# Antibody mutations against a DUF167 domain-containing protein from Diaporthales

Target, whose residues carry no prefix: MASHRVLQFVAGAKKKPPTVYLHCHVKPGASKVREGITALTDSTIEICVSAVPKDGESNKAVLAVLSEVLGVPKSDLQITRGAKSRDKVIALAGKAIQDGERECISRLLKRLDDAIGSNNS

Starting Fv, with heavy (H:) and light (L:) chains each numbered sequentially: VH: QVQLQQSGPELVRPGVSVKISCKGSGYDFTKYSIHWVKQSHAESLEWIGVIYPGDGKTNYNQKFKDKATMTVDISSSTAYLELARLTSEDSAIYYCARKRFLQSGAAYWGQGTLVTVSS VL: DIVMTQTPKFLLVSAGDKVTITCKASQSVLDLLTWYQQKPGQSPKLLIYYASRRYAGVPDRFTGSGYGTDFTFTISTVQAEDLAVYFCQQNVQLPLTFGGGTKVEIK

This is the structural model for those sequences.
């Protein structure tokens, strides 16, 4: 696969569905106009949210941004690491990732690239 | 603004090594990979590999694994390409490049470093 | 390795002509296909990414299309300044691979 490390696909097993892990860095307390995906580095999705820097509010905003950008239901997203940290790992499962690793990762990354292109072009 | 500045041209004899530099500026050097590309002539571009400055890991095109060594110096924001045991087939322009979008080609290119191997 | 076959290798055209360049992949690259322009003495410049998305500042006369294995790059009305070598590149898997290039010359 391509050299990015932002997304990690973990194939399904006998009783474990496939999962994509999203590596994010979150900046809370930004203006509403600046809310969204601000950058994609080799290893992280950089996200700004307008929610105050309180864990529950910031986390809800992050999942909302990712749900909208990736075109997936919020119920398919779960913070699995870093709930009280700016550095978060978010699991994505469900129908959005069942069309194969290569196609799935490409589609998700295209949506992320498109999000920064509209904000940073 | 993102810039990649490469070291100047090299005229070398066969059998020696050369080390090309690529200094990145205008961005966080540790967060974006550096790709190296060889141009043997106007209609020949070959991908050599990629290095990730954050942890120094590399992926090489198998064709170049015994020829090329990629390293970085984070303190100077500089990537290096070392070419070993040069022959006339190594004469080329070598570029460093950086992507802007994860699944695109490179949007940012160094100016190129001409390496000429002569007897 | 994914082989990118680019045709034609050479075009001699007049200003105002339409230029069409094709790139065929040995296996599907989805829409992860990039087009570069390299003018004499310059570094490659990114023109098109995701097969059809124009990079910032690229004029409207440059277009791309395709998905899977067959891709087309078009200059609708070629201008003297478009004299260059054009390359496709797949961005779906390592090693990243380029087409063999198309040299476009203007009469």
């Amino acid at each position: 696969m391509a050299s990015h490390r932002v997304l990690q696909f973990v194939a399904g097993a006998k009783k474990k569905p496939p999962t994509v892990y999203l590596h994010c860095h979150v900046k809370p307390g930004a203006s509403k106009v600046r809310e969204g995906i601000t950058a994609l580095t080799d290893s992280t999705i950089e996200i700004c949210v307008s929610a105050v820097p309180k864990d529950g509010e910031s986390n809800k905003a992050v999942l909302a941004v990712l749900s909208e950008v990736l075109g997936v239901p919020k119920s398919d997203l779960q913070i699995t690491r870093g709930a009280k940290s700016r550095d978060k790992v978010i699991a994505l499962a469900g129908k959005a990732i069942q069309d194969g690793e290569r196609e799935c990762i490409s589609r998700l990354l295209k949506r992320l690239d498109d999000a920064i292109g509209s904000n940073n072009s | 603004q993102v810039q990649l500045q490469q070291s100047g041209p090299e005229l070398v004899r066969p059998g020696v090594s050369v080390k090309i530099s690529c200094k990145g500026s205008g961005y966080d050097f540790t967060k974006y990979s550096i790709h190296w590309v060889k141009q043997s002539h106007a209609e020949s571009l070959e991908w050599i590999g990629v290095i990730y400055p954050g942890d120094g890991k590399t992926n090489y095109n198998q064709k170049f694994k015994d020829k090329a060594t990629m390293t970085v110096d984070i303190s100077s924001s500089t990537a290096y390409l070392e070419l070993a045991r040069l022959t006339s087939e190594d004469s080329a322009i070598y570029y460093c490049a950086r992507k802007r979008f994860l699944q695109s080609g490179a949007a940012y290119w160094g100016q190129g470093t001409l390496v000429t191997v002569s007897s | 390795d994914i082989v990118m076959t680019q045709t034609p290798k050479f075009l001699l055209v007049s200003a105002g002509d339409k230029v069409t360049i094709t790139c065929k992949a040995s296996q599907s690259v989805l829409d992860l296909l990039t087009w570069y322009q390299q003018k004499p003495g310059q570094s490659p410049k990114l023109l098109i990414y995701y097969a059809s998305r124009r990079y910032a500042g690229v004029p409207d006369r440059f277009t791309g299309s395709g998905y899977g294995t067959d891709f087309t790059f078009t200059i609708s009305t070629v201008q003297a300044e478009d004299l260059a070598v054009y390359f496709c590149q797949q961005n779906v898997q390592l090693p990243l691979t380029f087409g063999g290039g198309t040299k476009v010359e203007i009469k």

All structures and binding outcomes here are computed predictions, not measurements.

Mutant 1 is H:Q103K+L:L30F. In the parent, H:Q103 of CDR-H3 hydrogen-bonds to the S106 backbone and rests on L109, while L:L30 of CDR-L1 lies against R102 and E103. The pair is predicted to destabilize the complex severely. No reliable binding mode emerges, so neither mutation can be singled out, and the parent stays.

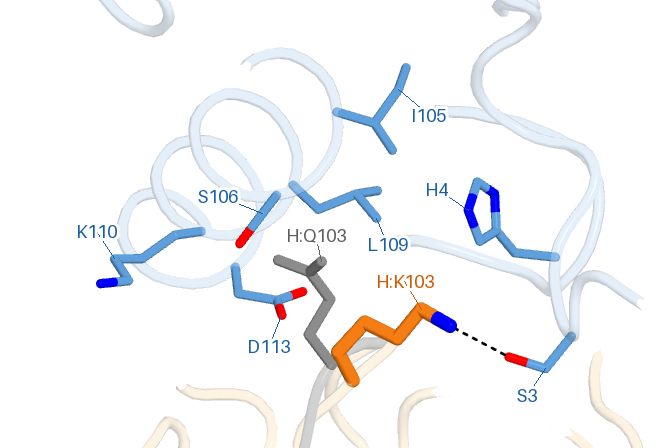
H:Q103K near S106, L109 and K110, with the old side chain gray, the new one orange and target residues blue. Only one of the repeated predictions is pictured each time, with dashes for its possible hydrogen bonds; the text goes by what most predictions agree on, which may be fewer bonds.

Mutant 2, H:V50Y+H:D55G, alters CDR-H2, where H:V50 has no lasting target contact and H:D55 forms a salt bridge with R5. Expected affinity is about unchanged, and the parent is kept. Neither new residue engages the target steadily, but H:Y52 gains a hydrogen bond to S43, which may offset the lost bridge.

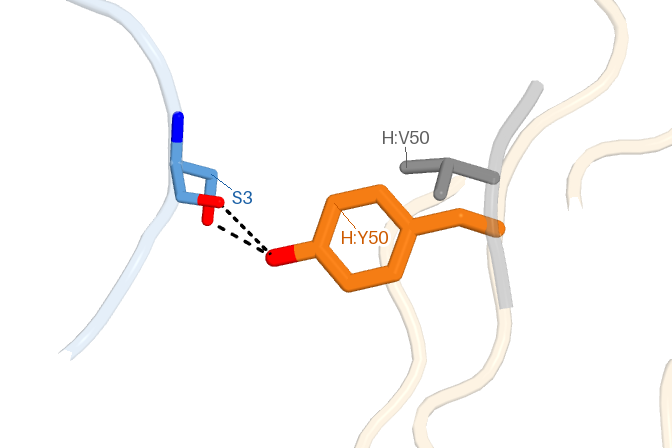
H:V50Y beside target S3.

Mutant 3, H:Y32F, removes the hydroxyl from a CDR-H1 ring that sits against T41. Predicted stability holds level, so the mutation is not adopted. Phenylalanine keeps the T41 contact, suggesting that the ring matters more than its hydroxyl.

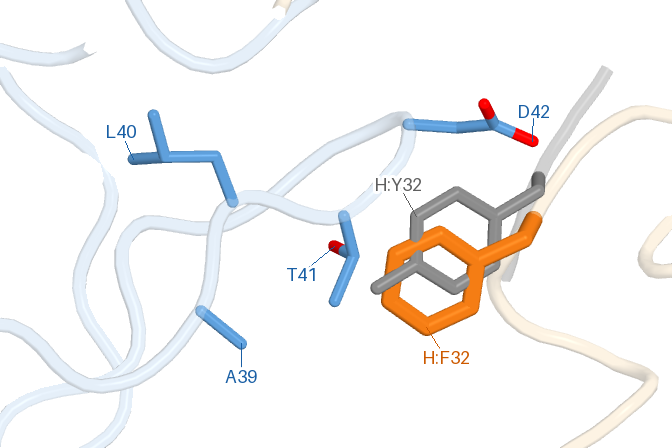
H:Y32F with target A39, L40, T41 and D42.

Mutant 4, L:L30Y, replaces the leucine lying against R102 and E103. It is expected to reduce affinity sharply and is discarded. The tyrosine's hydroxyl may be hard to accommodate against this helix, but without a dependable model of the complex that remains a guess.

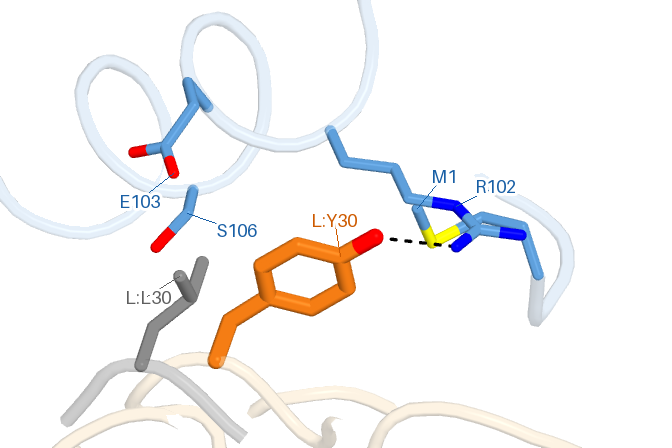
L:L30Y near target R102, E103 and S106.

Mutant 5 is L:S28D+L:L30E. The backbone of L:S28 hydrogen-bonds to R102, and L:L30 touches both R102 and E103. These mutations are predicted to destabilize the complex greatly, leaving the parent in place. The binding mode becomes uncertain. Although acids could pair with R102, they might also repel E103, and glutamate gives up a hydrophobic surface.

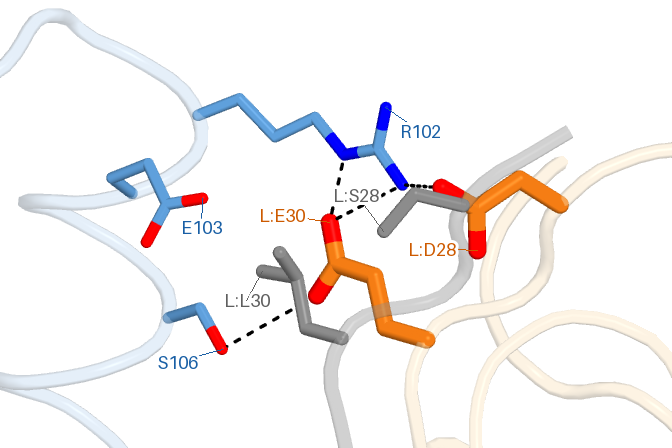
L:S28D+L:L30E with target R102, E103 and S106.

Mutant 6, L:L32V, shortens a CDR-L1 residue that only grazes S106. It is expected to enhance affinity and becomes the parent. Valine also just brushes S106, so the contacts do not explain the gain.

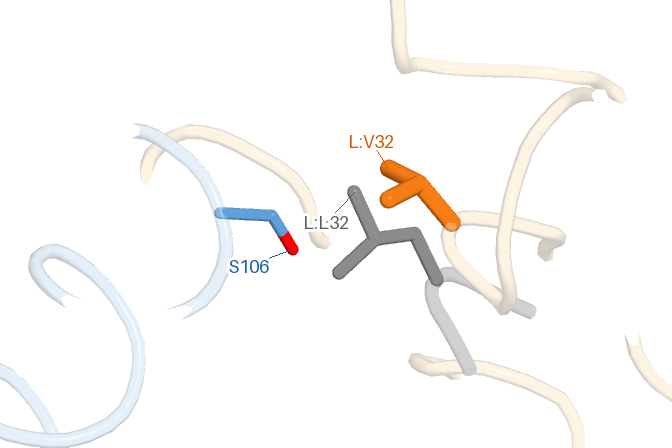
L:L32V beside target S106.

Mutant 7 is L:L30F+L:L94Y. L:L30 rests on R102 and E103, while L:L94 of CDR-L3 lies along M1, A2 and S3, with a backbone hydrogen bond to M1. Together they are predicted to stabilize the complex, and both are carried forward. L:F30 now reaches S106 too, whereas L:Y94 retains only A2. Nearby, L:D31 settles against K110 and L:Q93 hydrogen-bonds to R102, though L:V92 leaves it. Broader nonpolar coverage of the helix may help, but neither mutation is tested alone. L:L30F also appeared in mutant 1, so its effect may depend on the accompanying changes.

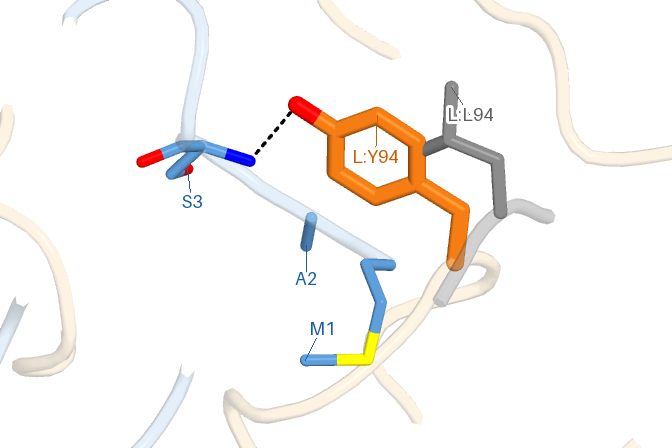
L:L94Y with target M1, A2 and S3.

Mutant 8, H:D55N+H:K99R, changes the salt-bridge partner of R5 and a CDR-H3 lysine that skims S3. The expected effect is to reduce affinity, so the parent stands. H:N55 scarcely meets R5, H:R99 only brushes H4, and H:Y52 also loses R5. Releasing that arginine may be costly, yet mutant 2 tolerated losing the bridge, so the ring contact or H:K99R could matter more.

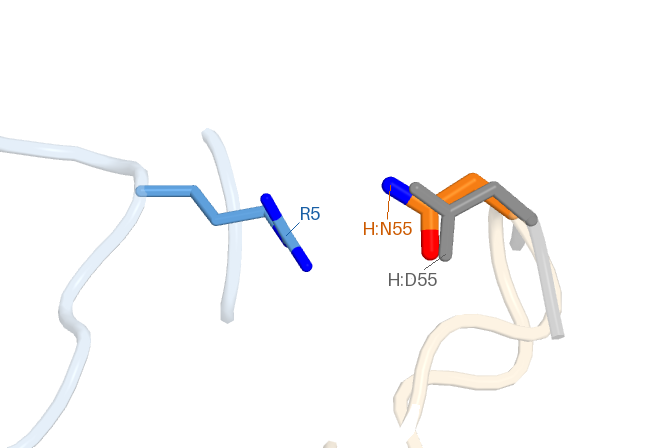
H:D55N beside target R5.

Mutant 9, L:Y50Q, replaces a CDR-L2 ring that lies against K110 and D113 and hydrogen-bonds to D113. This mutation is predicted to destabilize the complex and is dropped. Glutamine preserves the hydrogen bond but not the packing, while H:L102 loses its packing with D113 and L:D31 with K110. The broad aromatic face probably provides support that a flexible amide cannot.

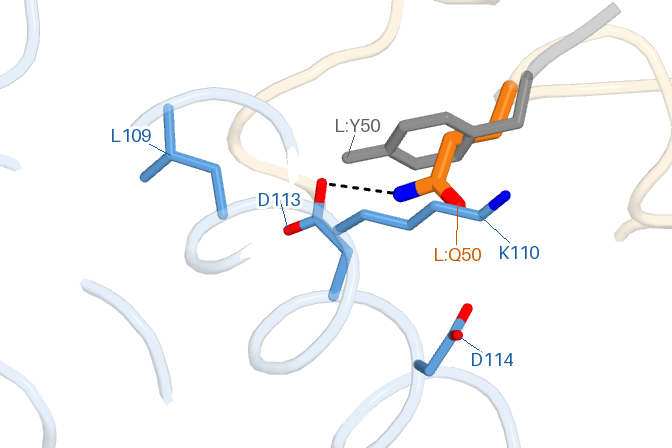
L:Y50Q with target L109, K110, D113 and D114.

Mutant 10 is H:Q103Y+L:Q93D. In this parent, H:Q103 touches S106 and L109 and makes hydrogen bonds involving backbone atoms with S106 and D113; L:Q93 hydrogen-bonds to R102. The combination is expected to reduce affinity and is set aside. H:Y103 contacts A2, I105, S106 and L109 but forfeits both hydrogen bonds. L:D93 bonds to the M1 backbone and forms a salt bridge with R102, and H:R100 forms another with D113. However, H:L102 leaves L40 and L112, H:F101 trades I116 for L40, and H:K57 approaches the similarly charged R5. Disturbed CDR-H3 packing plausibly outweighs the new charge pairs.

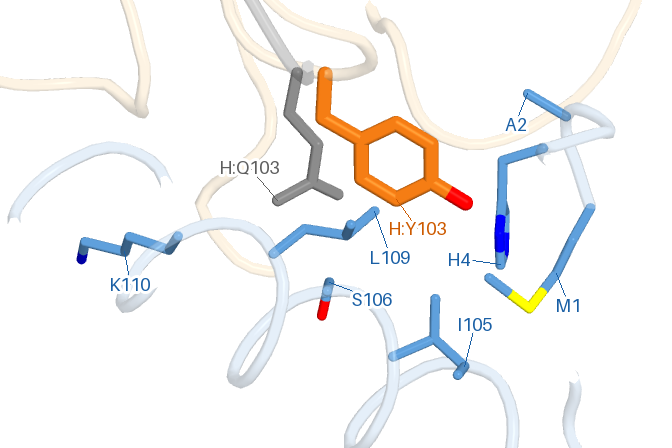
H:Q103Y near target A2, I105, S106 and L109.

Mutant 11, H:P53W+L:Y49N, changes a CDR-H2 proline in faint contact with D42 and a framework tyrosine with no persistent target contact. It is predicted to destabilize the complex drastically, and the parent remains. No trustworthy binding mode is found. Either original residue might support loop shape, or the tryptophan might crowd D42.

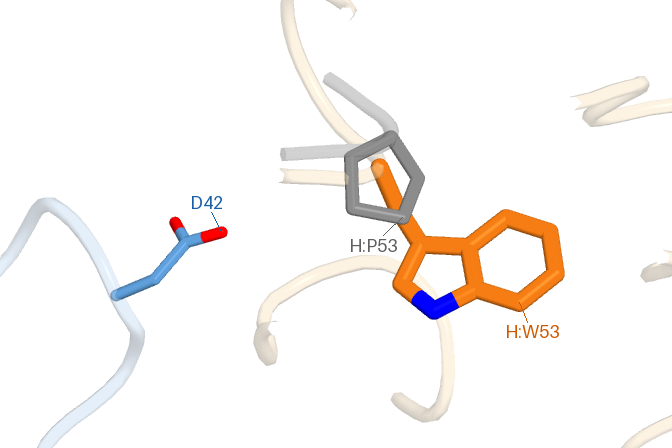
H:P53W, overlaid on the parent's pose, beside target D42.

Mutant 12 is H:Q103E+L:D31E. H:Q103 bonds to S106 and D113 and touches L109, while L:D31 lies against K110 in a salt bridge. These mutations are expected to reduce affinity steeply, and neither is kept. The antibody shifts on the target. H:E103 stays on L109 but exchanges its hydrogen bonds for a salt bridge with R102; L:E31 retains the K110 bridge and bonds to S106. H:R100 and L:Y49 engage D113, but H:F101 loses I116 and H:L102 loses L40 and L112. As in mutant 10, added polar contacts seem a poor trade for that hydrophobic fit.

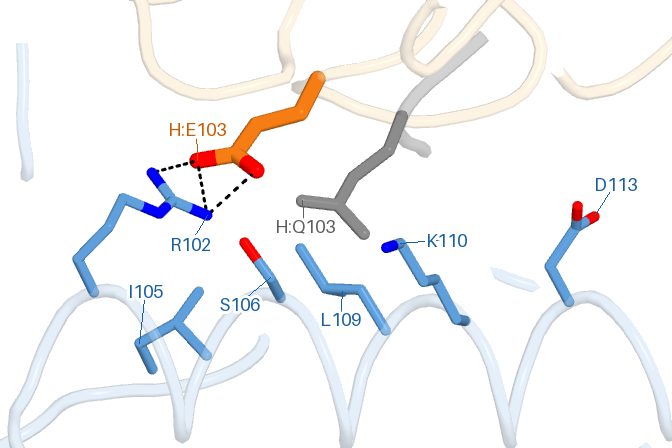
H:Q103E with target R102, S106, L109 and D113.

Mutant 13, H:R100I+L:F30K, replaces a CDR-H3 arginine touching S121 and the ring covering R102, E103 and S106. Predicted affinity falls, so the parent is retained. H:I100 meets I116, and L:K30 forms a salt bridge with E103 but gives up the ring's packing. H:Q103 also loses its bond to S106, H:Y52 leaves R5, and H:L102 no longer packs against D113. One charge pair may not repay these losses, though either mutation could be responsible.

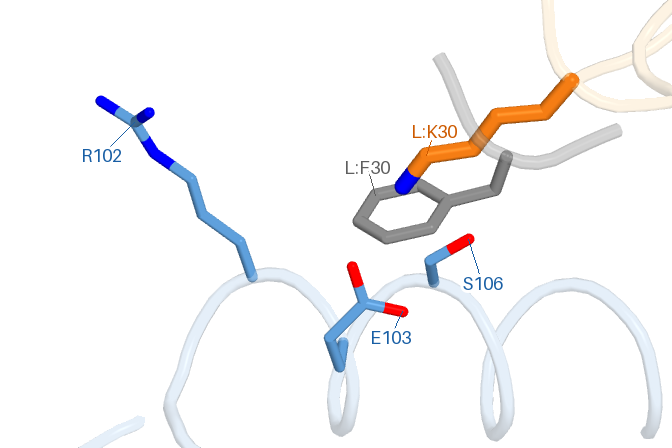
L:F30K near target R102, E103 and S106.

Mutant 14 is H:S33L+H:D55Y. H:S33 of CDR-H1 lightly touches D42, and H:D55 pairs with R5. The double mutation is predicted to destabilize the complex severely and is not taken up. With no reliable structure, the cause is unclear, although two larger side chains could crowd the region around D42 and R5.

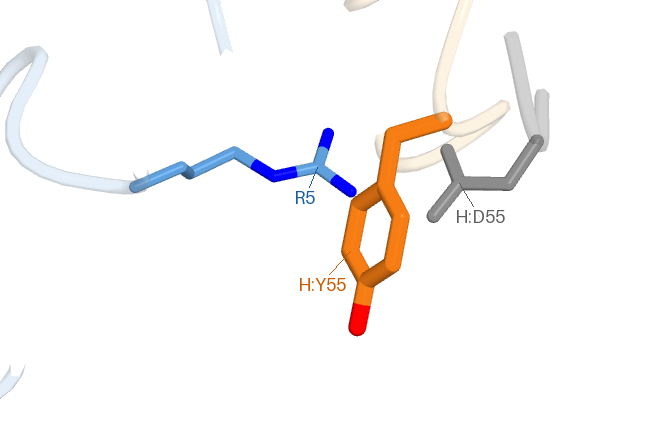
H:D55Y, overlaid on the parent's pose, beside target R5.

The best design carries L:L30F+L:L32V+L:L94Y and is expected to enhance affinity greatly over the starting antibody, with a confidently modelled interface.

Final sequence: VH: QVQLQQSGPELVRPGVSVKISCKGSGYDFTKYSIHWVKQSHAESLEWIGVIYPGDGKTNYNQKFKDKATMTVDISSSTAYLELARLTSEDSAIYYCARKRFLQSGAAYWGQGTLVTVSS VL: DIVMTQTPKFLLVSAGDKVTITCKASQSVFDVLTWYQQKPGQSPKLLIYYASRRYAGVPDRFTGSGYGTDFTFTISTVQAEDLAVYFCQQNVQYPLTFGGGTKVEIK

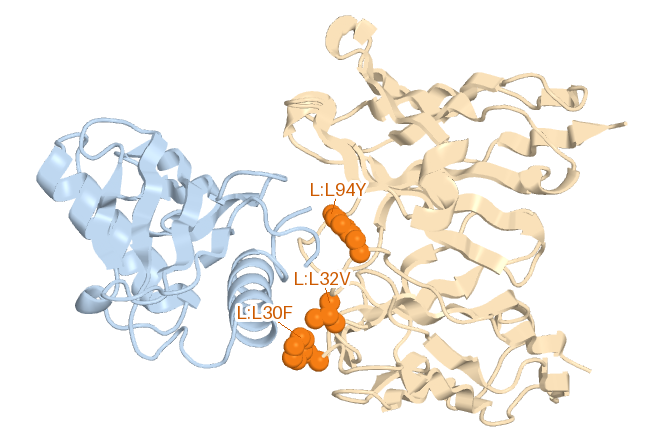
The final complex, with the target pale blue, the antibody pale orange and the mutated side chains as orange spheres.

The predictions favor a binder that covers the target's helix from R102 to I116. In CDR-H3, that means hydrophobic H:F101 against I116, hydrophobic H:L102 against L40, L109 and L112, and neutral, hydrogen-bonding H:Q103 at S106. The light chain supplies aromatic L:Y50 over K110 and D113, acidic L:D31 for K110, and basic L:R53 for D114. R102 takes hydrogen bonds from L:S28 and L:Q93. Valine is preferred to leucine at L:32, and in that setting L:F30 is favored together with L:Y94. At the other edge, T41 accepts either tyrosine or phenylalanine at H:32, while H:Y52 covers R5 and D42, and the H:D55 salt bridge appears dispensable in some settings.

The predictions argue against tyrosine at L:30 and glutamine at L:50. Charged residues at L:30, replacements of H:Q103, and bulky residues at H:33, H:53 or H:55 also fare poorly, though all were tested only in pairs. Above all, they disfavor new salt bridges that come at the expense of existing packing.